User: A phenylalanine on a surface helix stands out on this target, the DUF1330 domain-containing protein from Leptospiraceae bacterium. What does a nanobody need in order to sit against it? Here are the two chains, each numbered sequentially from its first residue.
Target: MFMLYILVKLRIHADRLSEFEEYEERALSILRKHGGNLLYRLRPAREARTNNAHGFLDAEQNTEMITEIHLLHFPDYDSFQRYGQCPEKERLQAERDLIIAHTDIQLCNALQRPPF
Starting nanobody: EVQLLESGGGLVQPGGSLRLSCAASGRTSSLQDMGWFRQAPGKGREFVATIMLSLGFPYYGDSVKGRFTISRDNSKNTAYLQMNSLRAEDTAVYYCAAIDNSLFFGIRPSAYKYWGQGTQVTVSS

Predicted starting complex, target first:
Amino acid sequence: MFMLYILVKLRIHADRLSEFEEYEERALSILRKHGGNLLYRLRPAREARTNNAHGFLDAEQNTEMITEIHLLHFPDYDSFQRYGQCPEKERLQAERDLIIAHTDIQLCNALQRPPF
Amino acid sequence: EVQLLESGGGLVQPGGSLRLSCAASGRTSSLQDMGWFRQAPGKGREFVATIMLSLGFPYYGDSVKGRFTISRDNSKNTAYLQMNSLRAEDTAVYYCAAIDNSLFFGIRPSAYKYWGQGTQVTVSS
């Protein structure tokens, strides 16, 4: 059995974050239906350093994009291929294009033991 | 923007082979998938094959699976379609297409943002 770990870097339009959250909920449901999993959803510490009620950048209008880093997992290539051809995912593409400006994808190997 | 330029079309006998190329230029670092569609006269565009550029994962339409192979050379920003065991029903204009913002294989023309001008493939005895 060949497992796939896929690191995804997203550049999301900052003025569409609420739409992104709604889109992401539906996208994750489709992902899970085909055996995929979102293992981690991360933001660079710089962009997420303050989420308090008075975050420094809440009032600033200069940040156009938010970066998110996702680690996806599929149990095998066949599951990923079924996800790729899924009509429900394709129907979301036009909405996705309005919300997510850029997507980078990298295949990753999992290390058996973390360094200590 | 991205521009796509196909080449390699032509006339070939049944059972023959052709190799199509699609060279991408412009903001090519943003491209995620490149693929091929074909259109016979009076018909809609039919999905042929696609490849994820970063991962090299291909996906094929049922009518070409086992006969056609898609590949890419990221250093040249080029995708290739090797067409073997060609049949008369493969006769069509072949269009290169690309997606710049996706996690999945697109199998419908509406999923593709960029399109080439097309190259004619004719399979005739």
């Amino acid at each position: 059995m060949f497992m796939l770990y896929i690191l995804v870097k997203l550049r999301i339009h900052a003025d569409r974050l609420s739409e992104f959250e709604e889109y992401e909920e539906r996208a994750l449901s489709i992902l899970r239906k085909h055996g995929g999993n979102l293992l981690y959803r991360l933001r660079p510490a710089r962009e997420a350093r303050t989420n308090n009620a008075h975050g420094f950048l809440d009032a600033e209008q200069n940040t156009e994009m938010i970066t998110e880093i996702h680690l996806l997992h599929f149990p095998d290539y066949d599951s990923f291929q079924r996800y790729g051809q899924c009509p429900e995912k394709e129907r979301l593409q036009a909405e996705r294009d309005l919300i997510i400006a850029h997507t980078d994808i990298q295949l990753c190997n999992a290390l058996q033991r973390p360094p200590f | 923007e991205v521009q796509l330029l196909e080449s390699g079309g032509g006339l070939v006998q049944p059972g023959g082979s052709l190799r199509l190329s699609c060279a991408a230029s412009g903001r090519t670092s943003s491209l995620q998938d490149m693929g091929w569609f074909r259109q016979a006269p009076g018909k809609g565009r039919e999905f042929v094959a696609t490849i994820m550029l970063s991962l090299g994962f291909p996906y094929y339409g049922d009518s070409v699976k086992g006969r056609f192979t898609i590949s890419r050379d990221n250093s040249k920003n080029t995708a290739y379609l090797q067409m073997n065991s060609l049949r008369a029903e493969d006769t069509a204009v072949y269009y290169c297409a690309a997606i710049d913002n996706s996690l999945f294989f697109g199998i419908r023309p509406s999923a593709y943002k960029y399109w080439g001008q097309g190259t004619q493939v004719t399979v005739s005895s």

Model: That phenylalanine is F80. In the starting model, M52 and F57 of the nanobody's CDR2 pack against it, and F57 also covers the target's Y77 and L4. In CDR3, N101 hydrogen-bonds around the target's T103 and R96, while R108 forms a salt bridge with the target's E90. All structures and binding outcomes described here are computed predictions, not experimental measurements. The starting nanobody is the first running best.

User: Take F104, in CDR3. What does the substitution F104->R do?

Model: The modelled interface deteriorates badly, so F104 stays. The phenylalanine lies close to the target's G84 and K89 with only slight contact, whereas the arginine has no reliable placement at all. One plausible reason is charge: arginine brings a second positive group near K89.

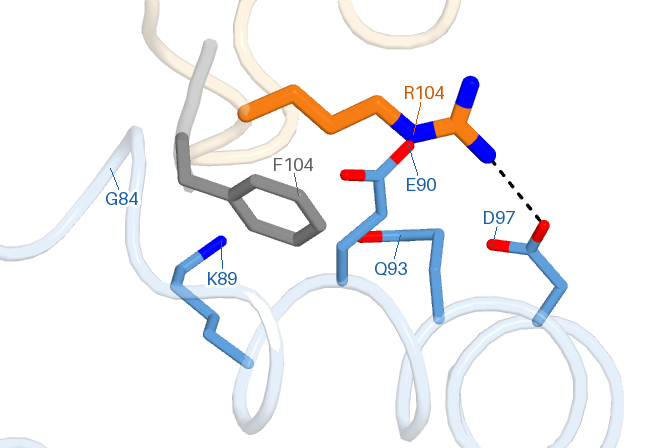
F104->R in CDR3, with the old side chain gray, the new one orange and the target's G84, K89, E90, Q93 and D97 blue. These views use one predicted model apiece and draw its polar contacts as dashes; the description keeps to bonds found in a majority of the models.

User: Now N101, also in CDR3. How does N101->Q fare?

Model: It scores level with the running best, so N101 is kept. The asparagine hydrogen-bonds to the target's R96 and T103 and to the backbone of I100 and T103, and its own backbone bonds to Q93 and R96. Glutamine gives all of that up and simply rests against T103. Nearby, S102 gains contact with I105 and F104 gains a backbone hydrogen bond to K89, which may offset part of the loss.

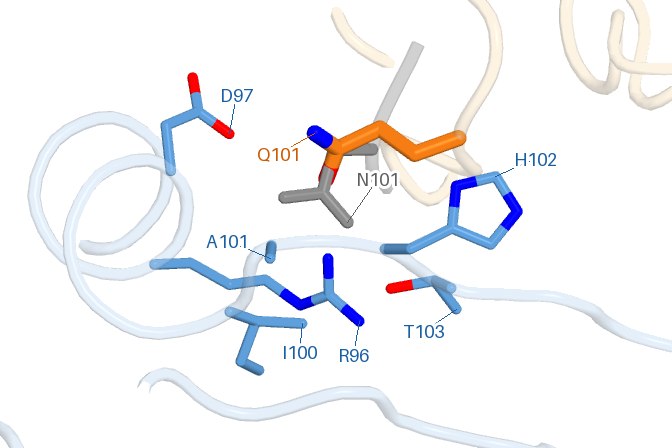
N101->Q in CDR3, beside the target's R96, D97, I100, A101, H102 and T103.

User: What about S54->R in CDR2?

Model: This design is predicted to bind more tightly and becomes the running best. The serine hardly reaches the target's I105. The arginine lies against I105 and forms a salt bridge with the target's D104, and that pairing of opposite charges probably accounts for the gain.

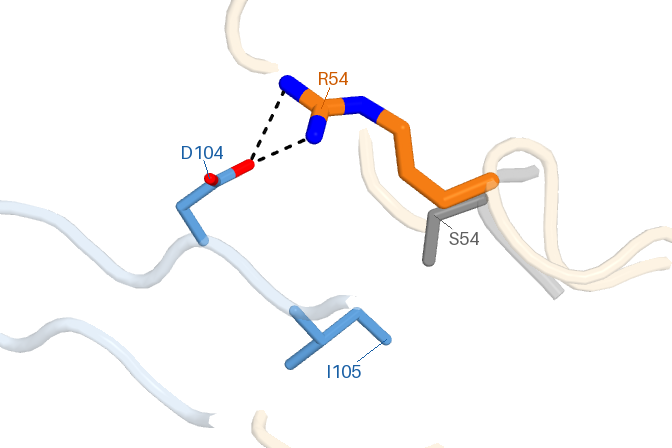
S54->R in CDR2, beside the target's D104 and I105.

User: With R54 carried forward, what happens when R54->S and F57->M are made together in CDR2?

Model: The pair scores below the running best and is dropped. S54 loses the salt bridge with the target's D104, and the neighbouring L55 loses its contact with I105. M57 still covers Y77 and F80, as the phenylalanine does. Since serine at 54 already scores lower on its own, the cost of methionine, if any, can't be read from this design.

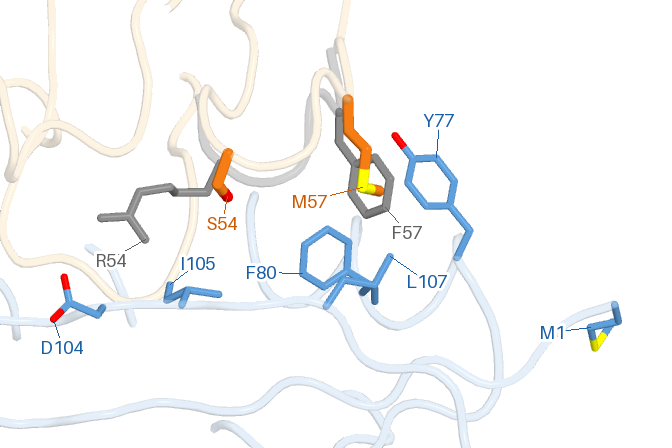
R54->S and F57->M in CDR2, beside the target's M1, Y77, F80, D104, I105 and L107.

User: And R54->E in CDR2 combined with A111->D at the end of CDR3?

Model: Binding is predicted to weaken greatly, and neither substitution is kept. R54 pairs with the target's D104, and A111 touches the target's E90. Both replacements are acids facing acids, so repulsion is a likely cause. The model finds no dependable position for either one, and the two effects can't be separated.

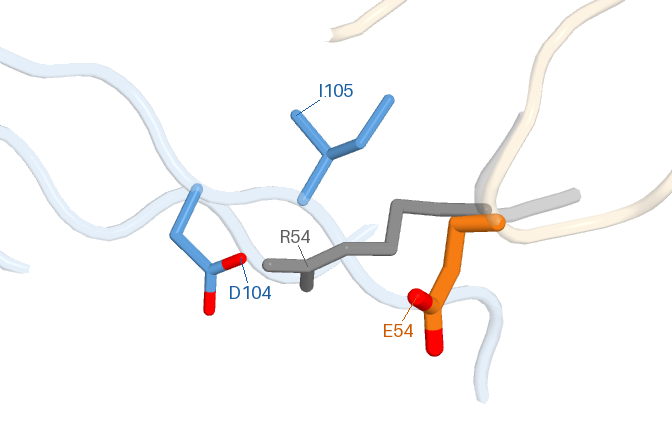
R54->E laid onto the earlier design's pose, beside the target's D104 and I105.

User: How does F57->V in CDR2 do alongside G106->D in CDR3?

Model: It scores far below the running best, which stands. F57 packs on the target's Y77 and F80, and valine offers a smaller surface with no aromatic ring. G106 sits near E90, where an aspartate would again set acid against acid. Either change could be to blame, and the model places neither side chain with confidence.

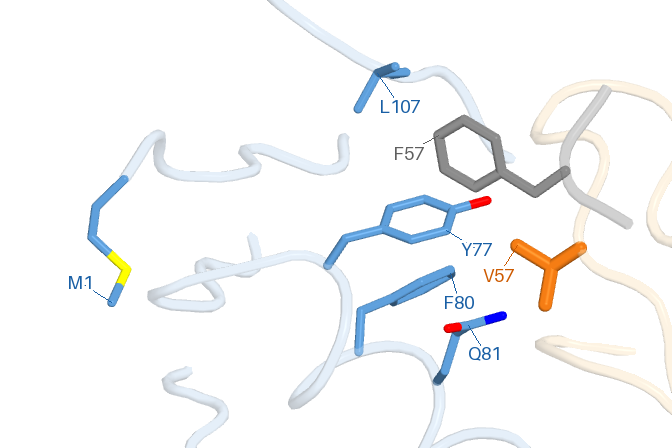
F57->V in CDR2, beside the target's M1, Y77, F80, Q81 and L107.

User: Then a single substitution in CDR2, L55->K?

Model: The modelled interface worsens dramatically, and L55 remains. The leucine packs on the target's I105 and L107, both nonpolar, and the lysine finds no settled place there. Burying a charge against greasy side chains is the likely problem, and here no other substitution shares the blame.

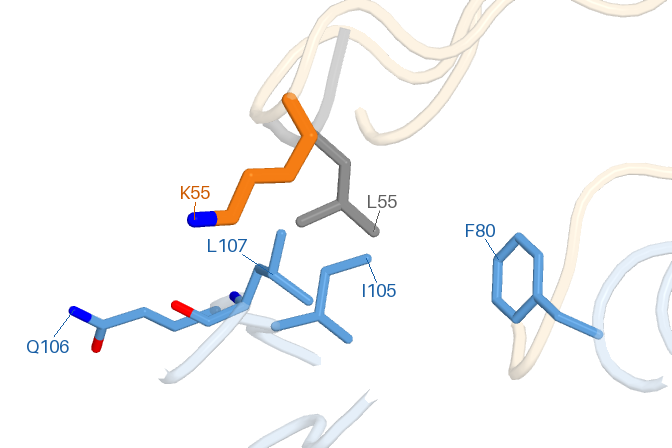
L55->K laid onto the earlier design's pose, beside the target's F80, I105, Q106 and L107.

User: What do Q32->F in CDR1 and R54->K in CDR2 do together?

Model: The score is essentially unchanged, so Q32 and R54 both stay. F32 trades a hydrogen bond to the backbone of the target's T103 for contact with I105. K54 keeps both the salt bridge with D104 and the contact with I105, which suggests that a positive charge matters more here than the exact side chain.

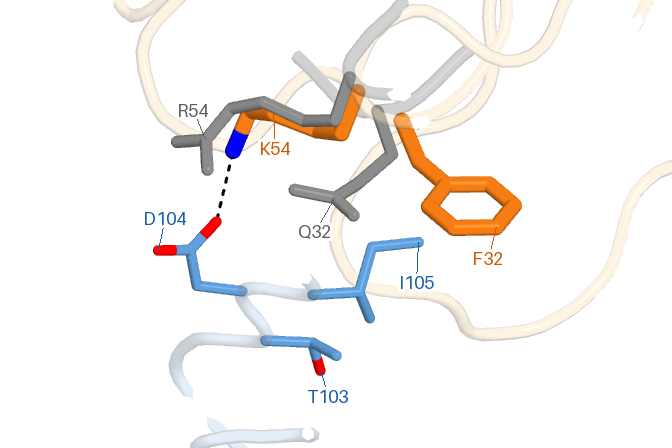
Q32->F and R54->K, beside the target's T103, D104 and I105.

User: Four at once: Y59->W in CDR2, with L103->N, G106->K and I107->T in CDR3?

Model: This design is predicted to bind much more weakly and is not adopted. L103 packs on the target's V8, L72 and Y83, a mostly nonpolar patch that polar asparagine suits poorly. Y59 and I107 both touch Q85 in the running best, and none of the four new residues is placed reliably. The individual contributions stay unknown.

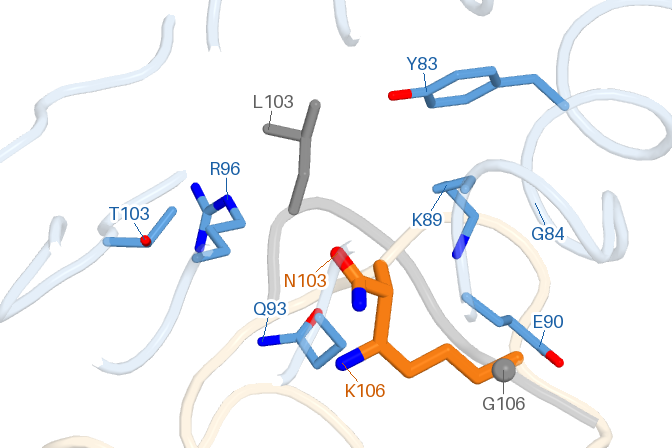
L103->N and G106->K laid onto the earlier design's pose, beside the target's Y83, G84, K89, E90, Q93, R96 and T103.

User: Back to CDR1, with Q32->S and D33->N?

Model: The modelled interface improves, and this becomes the running best. The contacts offer little explanation. S32 gives up the hydrogen bond to the backbone of the target's T103, and position 33 has no steady contact before or after. F104 does gain contact with K89, but it loses I6.

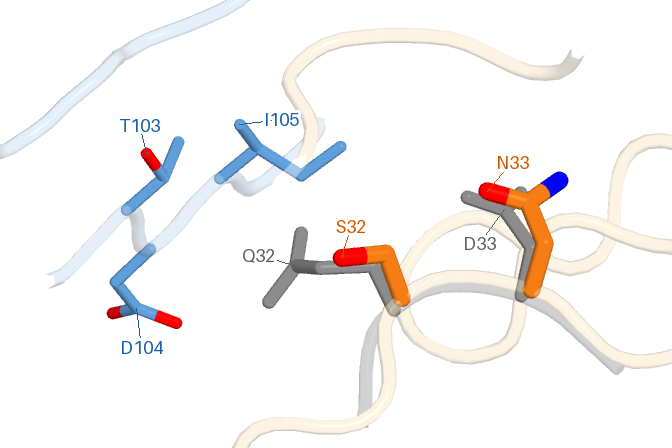
Q32->S and D33->N in CDR1, beside the target's T103, D104 and I105.

User: From there, what do S30->G in CDR1 and L103->F, I107->T and S110->K in CDR3 do?

Model: Together they score above the running best and replace it. The clearest change is at 103, where phenylalanine keeps the leucine's contacts with the target's V8 and L72 and adds I6, F80, Y83 and I105, plus a backbone hydrogen bond to K89. A larger aromatic side chain plausibly fills this patch better. T107 loses contact with Q85, while positions 30 and 110 end with no steady contact, so the gain belongs to the set.

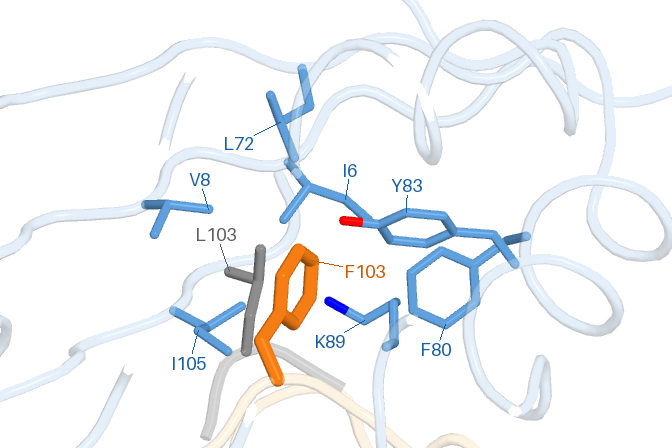
L103->F in CDR3, beside the target's I6, V8, L72, F80, Y83, K89 and I105.

User: And L55->I and Y59->W in CDR2, with F103->R in CDR3?

Model: Predicted binding weakens greatly, so all three are rejected. L55 and F103 both cover nonpolar target residues, including I6, F80 and I105, and Y59 touches Q81 and Q85. All three replacements lack a trustworthy position. Arginine's charge in the patch F103 fills is the most obvious mismatch, though the design doesn't isolate it.

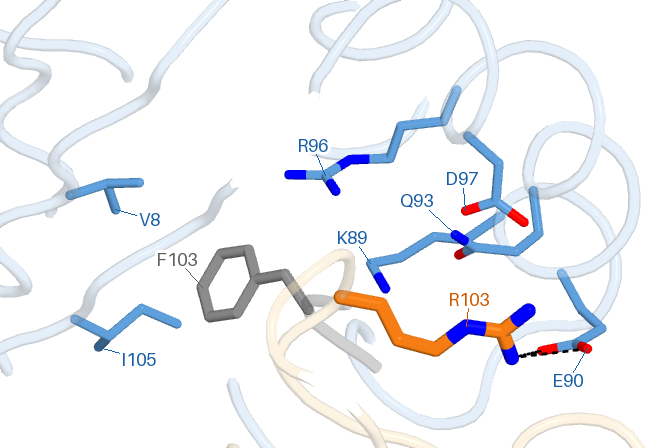
F103->R in CDR3, beside the target's V8, K89, E90, Q93, R96, D97 and I105.

User: What of Y59->L in CDR2 with S102->A and T107->L in CDR3?

Model: The trio is predicted to strengthen binding and becomes the running best. L59 keeps the contact with the target's Q85 but drops Q81, and L107 now reaches Q85 as well. A102, like the serine, makes only slight contact. Two nonpolar side chains against the Q85 side chain may help, but the three substitutions come as a package.

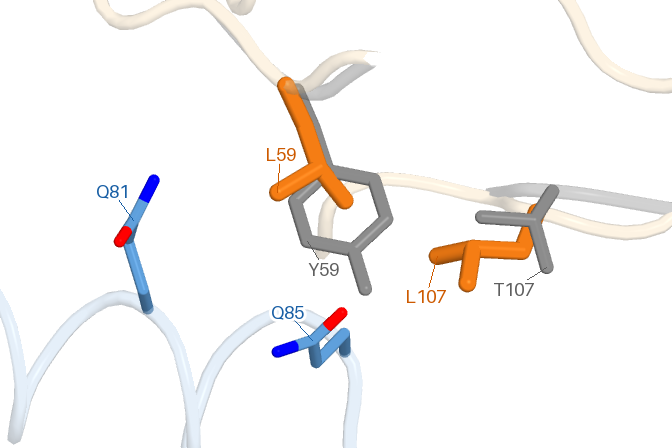
Y59->L and T107->L, beside the target's Q81 and Q85.

User: Next, L55->D in CDR2 with N101->G in CDR3?

Model: The interface scores far lower, and the running best holds. D55 swaps nonpolar contacts with the target's I6, F80, I105, Q106 and L107 for one hydrogen bond to the backbone of L107. G101 has no side chain to bond with and keeps only a backbone link to T103. The whole nanobody also shifts on the target. An acid in a nonpolar spot fits the drop, but the glycine may contribute.

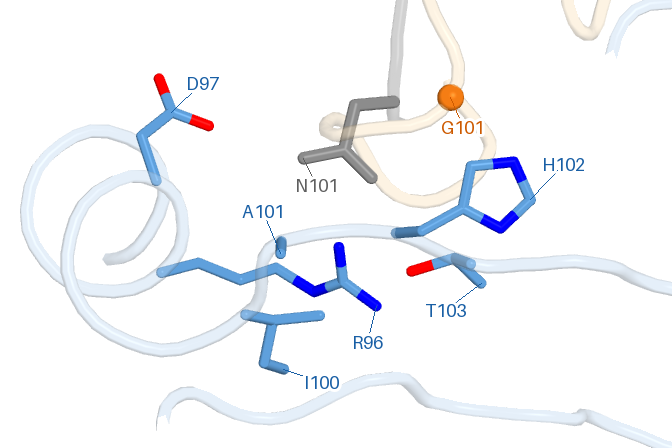
N101->G in CDR3, beside the target's R96, D97, I100, A101, H102 and T103.

User: How do F57->W and L59->N in CDR2 and N101->Y in CDR3 compare?

Model: This design is predicted to bind more weakly, so none is carried forward. W57 keeps all the target contacts of F57 and adds I6, and N59 hydrogen-bonds to Q81 and Q85. Y101 loses the asparagine's side-chain hydrogen bonds to the target, though it packs on H102 and T103. That loss may matter, but the contacts alone don't settle it.

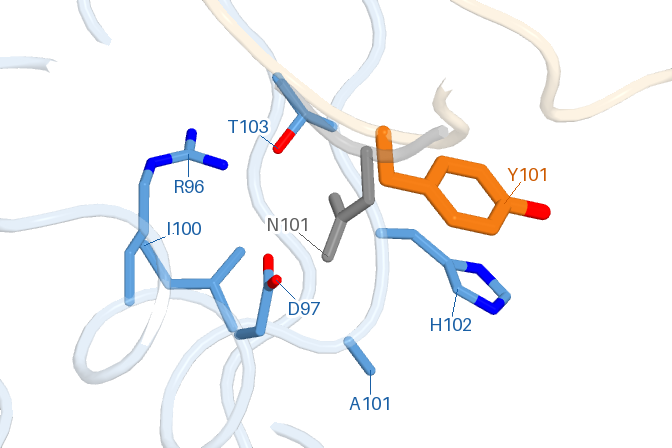
N101->Y in CDR3, beside the target's R96, D97, I100, A101, H102 and T103.

User: And F57->N in CDR2 with F103->Q, F104->L and R108->E in CDR3?

Model: The modelled interface collapses in score, and the running best is unchanged. Two aromatic side chains give way to polar ones, a third to leucine, and R108, which pairs with the target's E90, becomes an acid facing that acid. Losing nonpolar surface and reversing a charge both fit the result, but their shares are unknown, and no new side chain is placed confidently.

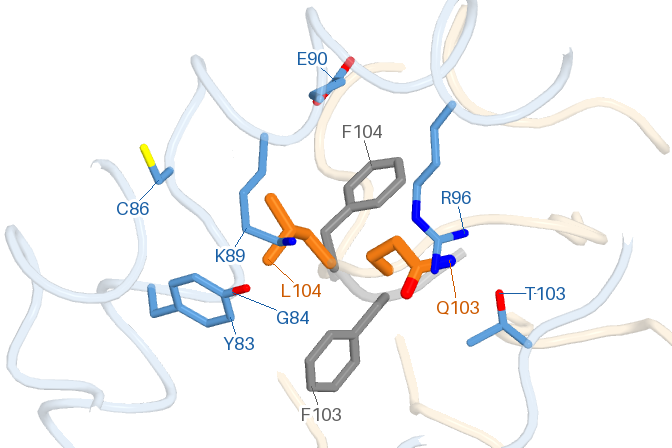
F103->Q and F104->L laid onto the earlier design's pose, beside the target's Y83, G84, C86, K89, E90, R96 and T103.

User: What about F57->N in CDR2 with F103->W, F104->T and G106->N in CDR3?

Model: Binding is again predicted to be much weaker, and the running best stays. W103 retains most of its patch but loses the target's F80. N57 keeps Y77, now with a hydrogen bond, yet gives up L4, F80 and L107. T104 and N106 gain hydrogen bonds to K89 and Q93. The new polar contacts apparently don't repay the lost aromatic surface, though no single change can be blamed.

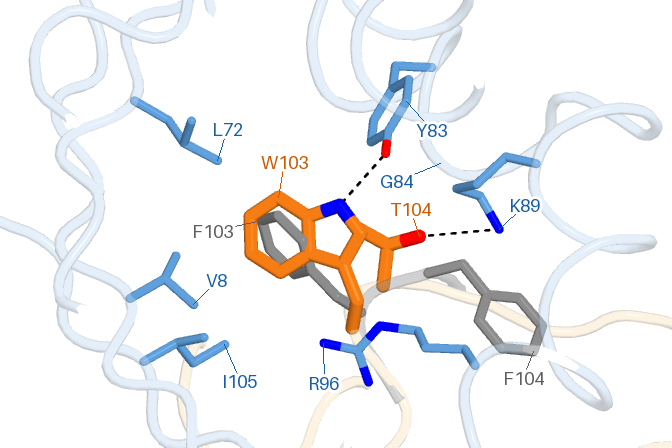
F103->W and F104->T in CDR3, beside the target's V8, L72, Y83, G84, K89, R96 and I105.

User: Which design is the overall best, then?

Model: It is the one that gained L59, A102 and L107, and it is predicted to bind far more tightly than the starting nanobody.
Best design: EVQLLESGGGLVQPGGSLRLSCAASGRTSGLSNMGWFRQAPGKGREFVATIMLRLGFPLYGDSVKGRFTISRDNSKNTAYLQMNSLRAEDTAVYYCAAIDNAFFFGLRPKAYKYWGQGTQVTVSS

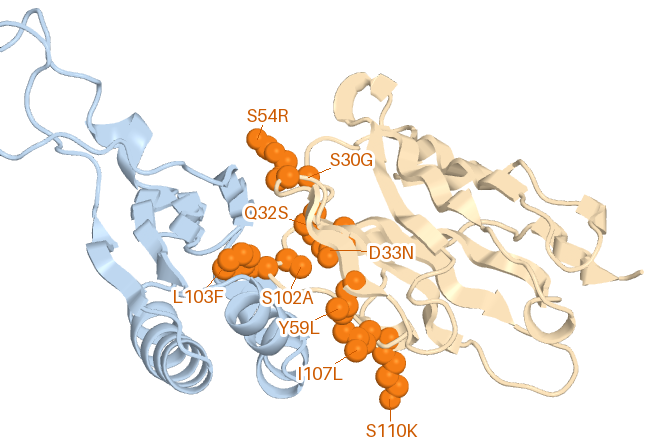
The whole modelled complex, with the target pale blue, the binder pale orange and the side chains that differ from the start shown as orange spheres.

User: So what does this target want from a binder?

Model: The predictions favor a nonpolar core with charges matched at its edges. At 55, leucine suits the target's I105 and L107, and lysine alone is enough to spoil the score. At 103, phenylalanine looks best over V8, L72 and Y83, though it arrived with other changes. F104 is worth keeping, since arginine there fails on its own. F57 covers Y77 and F80, and no replacement helped, but each was tried in company.

At 54, a positive side chain suits D104: arginine helps by itself, and lysine seems to serve as well. R108 opposite E90 follows the same logic, with less direct evidence. Leucines at 59 and 107 are favored near Q85, but only as part of a set. N101 is less clear-cut, because glutamine scores level despite losing its hydrogen bonds. Position 32 tolerates change.

What to avoid is charge against the nonpolar patch, and probably acids facing D104 or E90. Replacing G106 also looks risky, although it was never tested alone.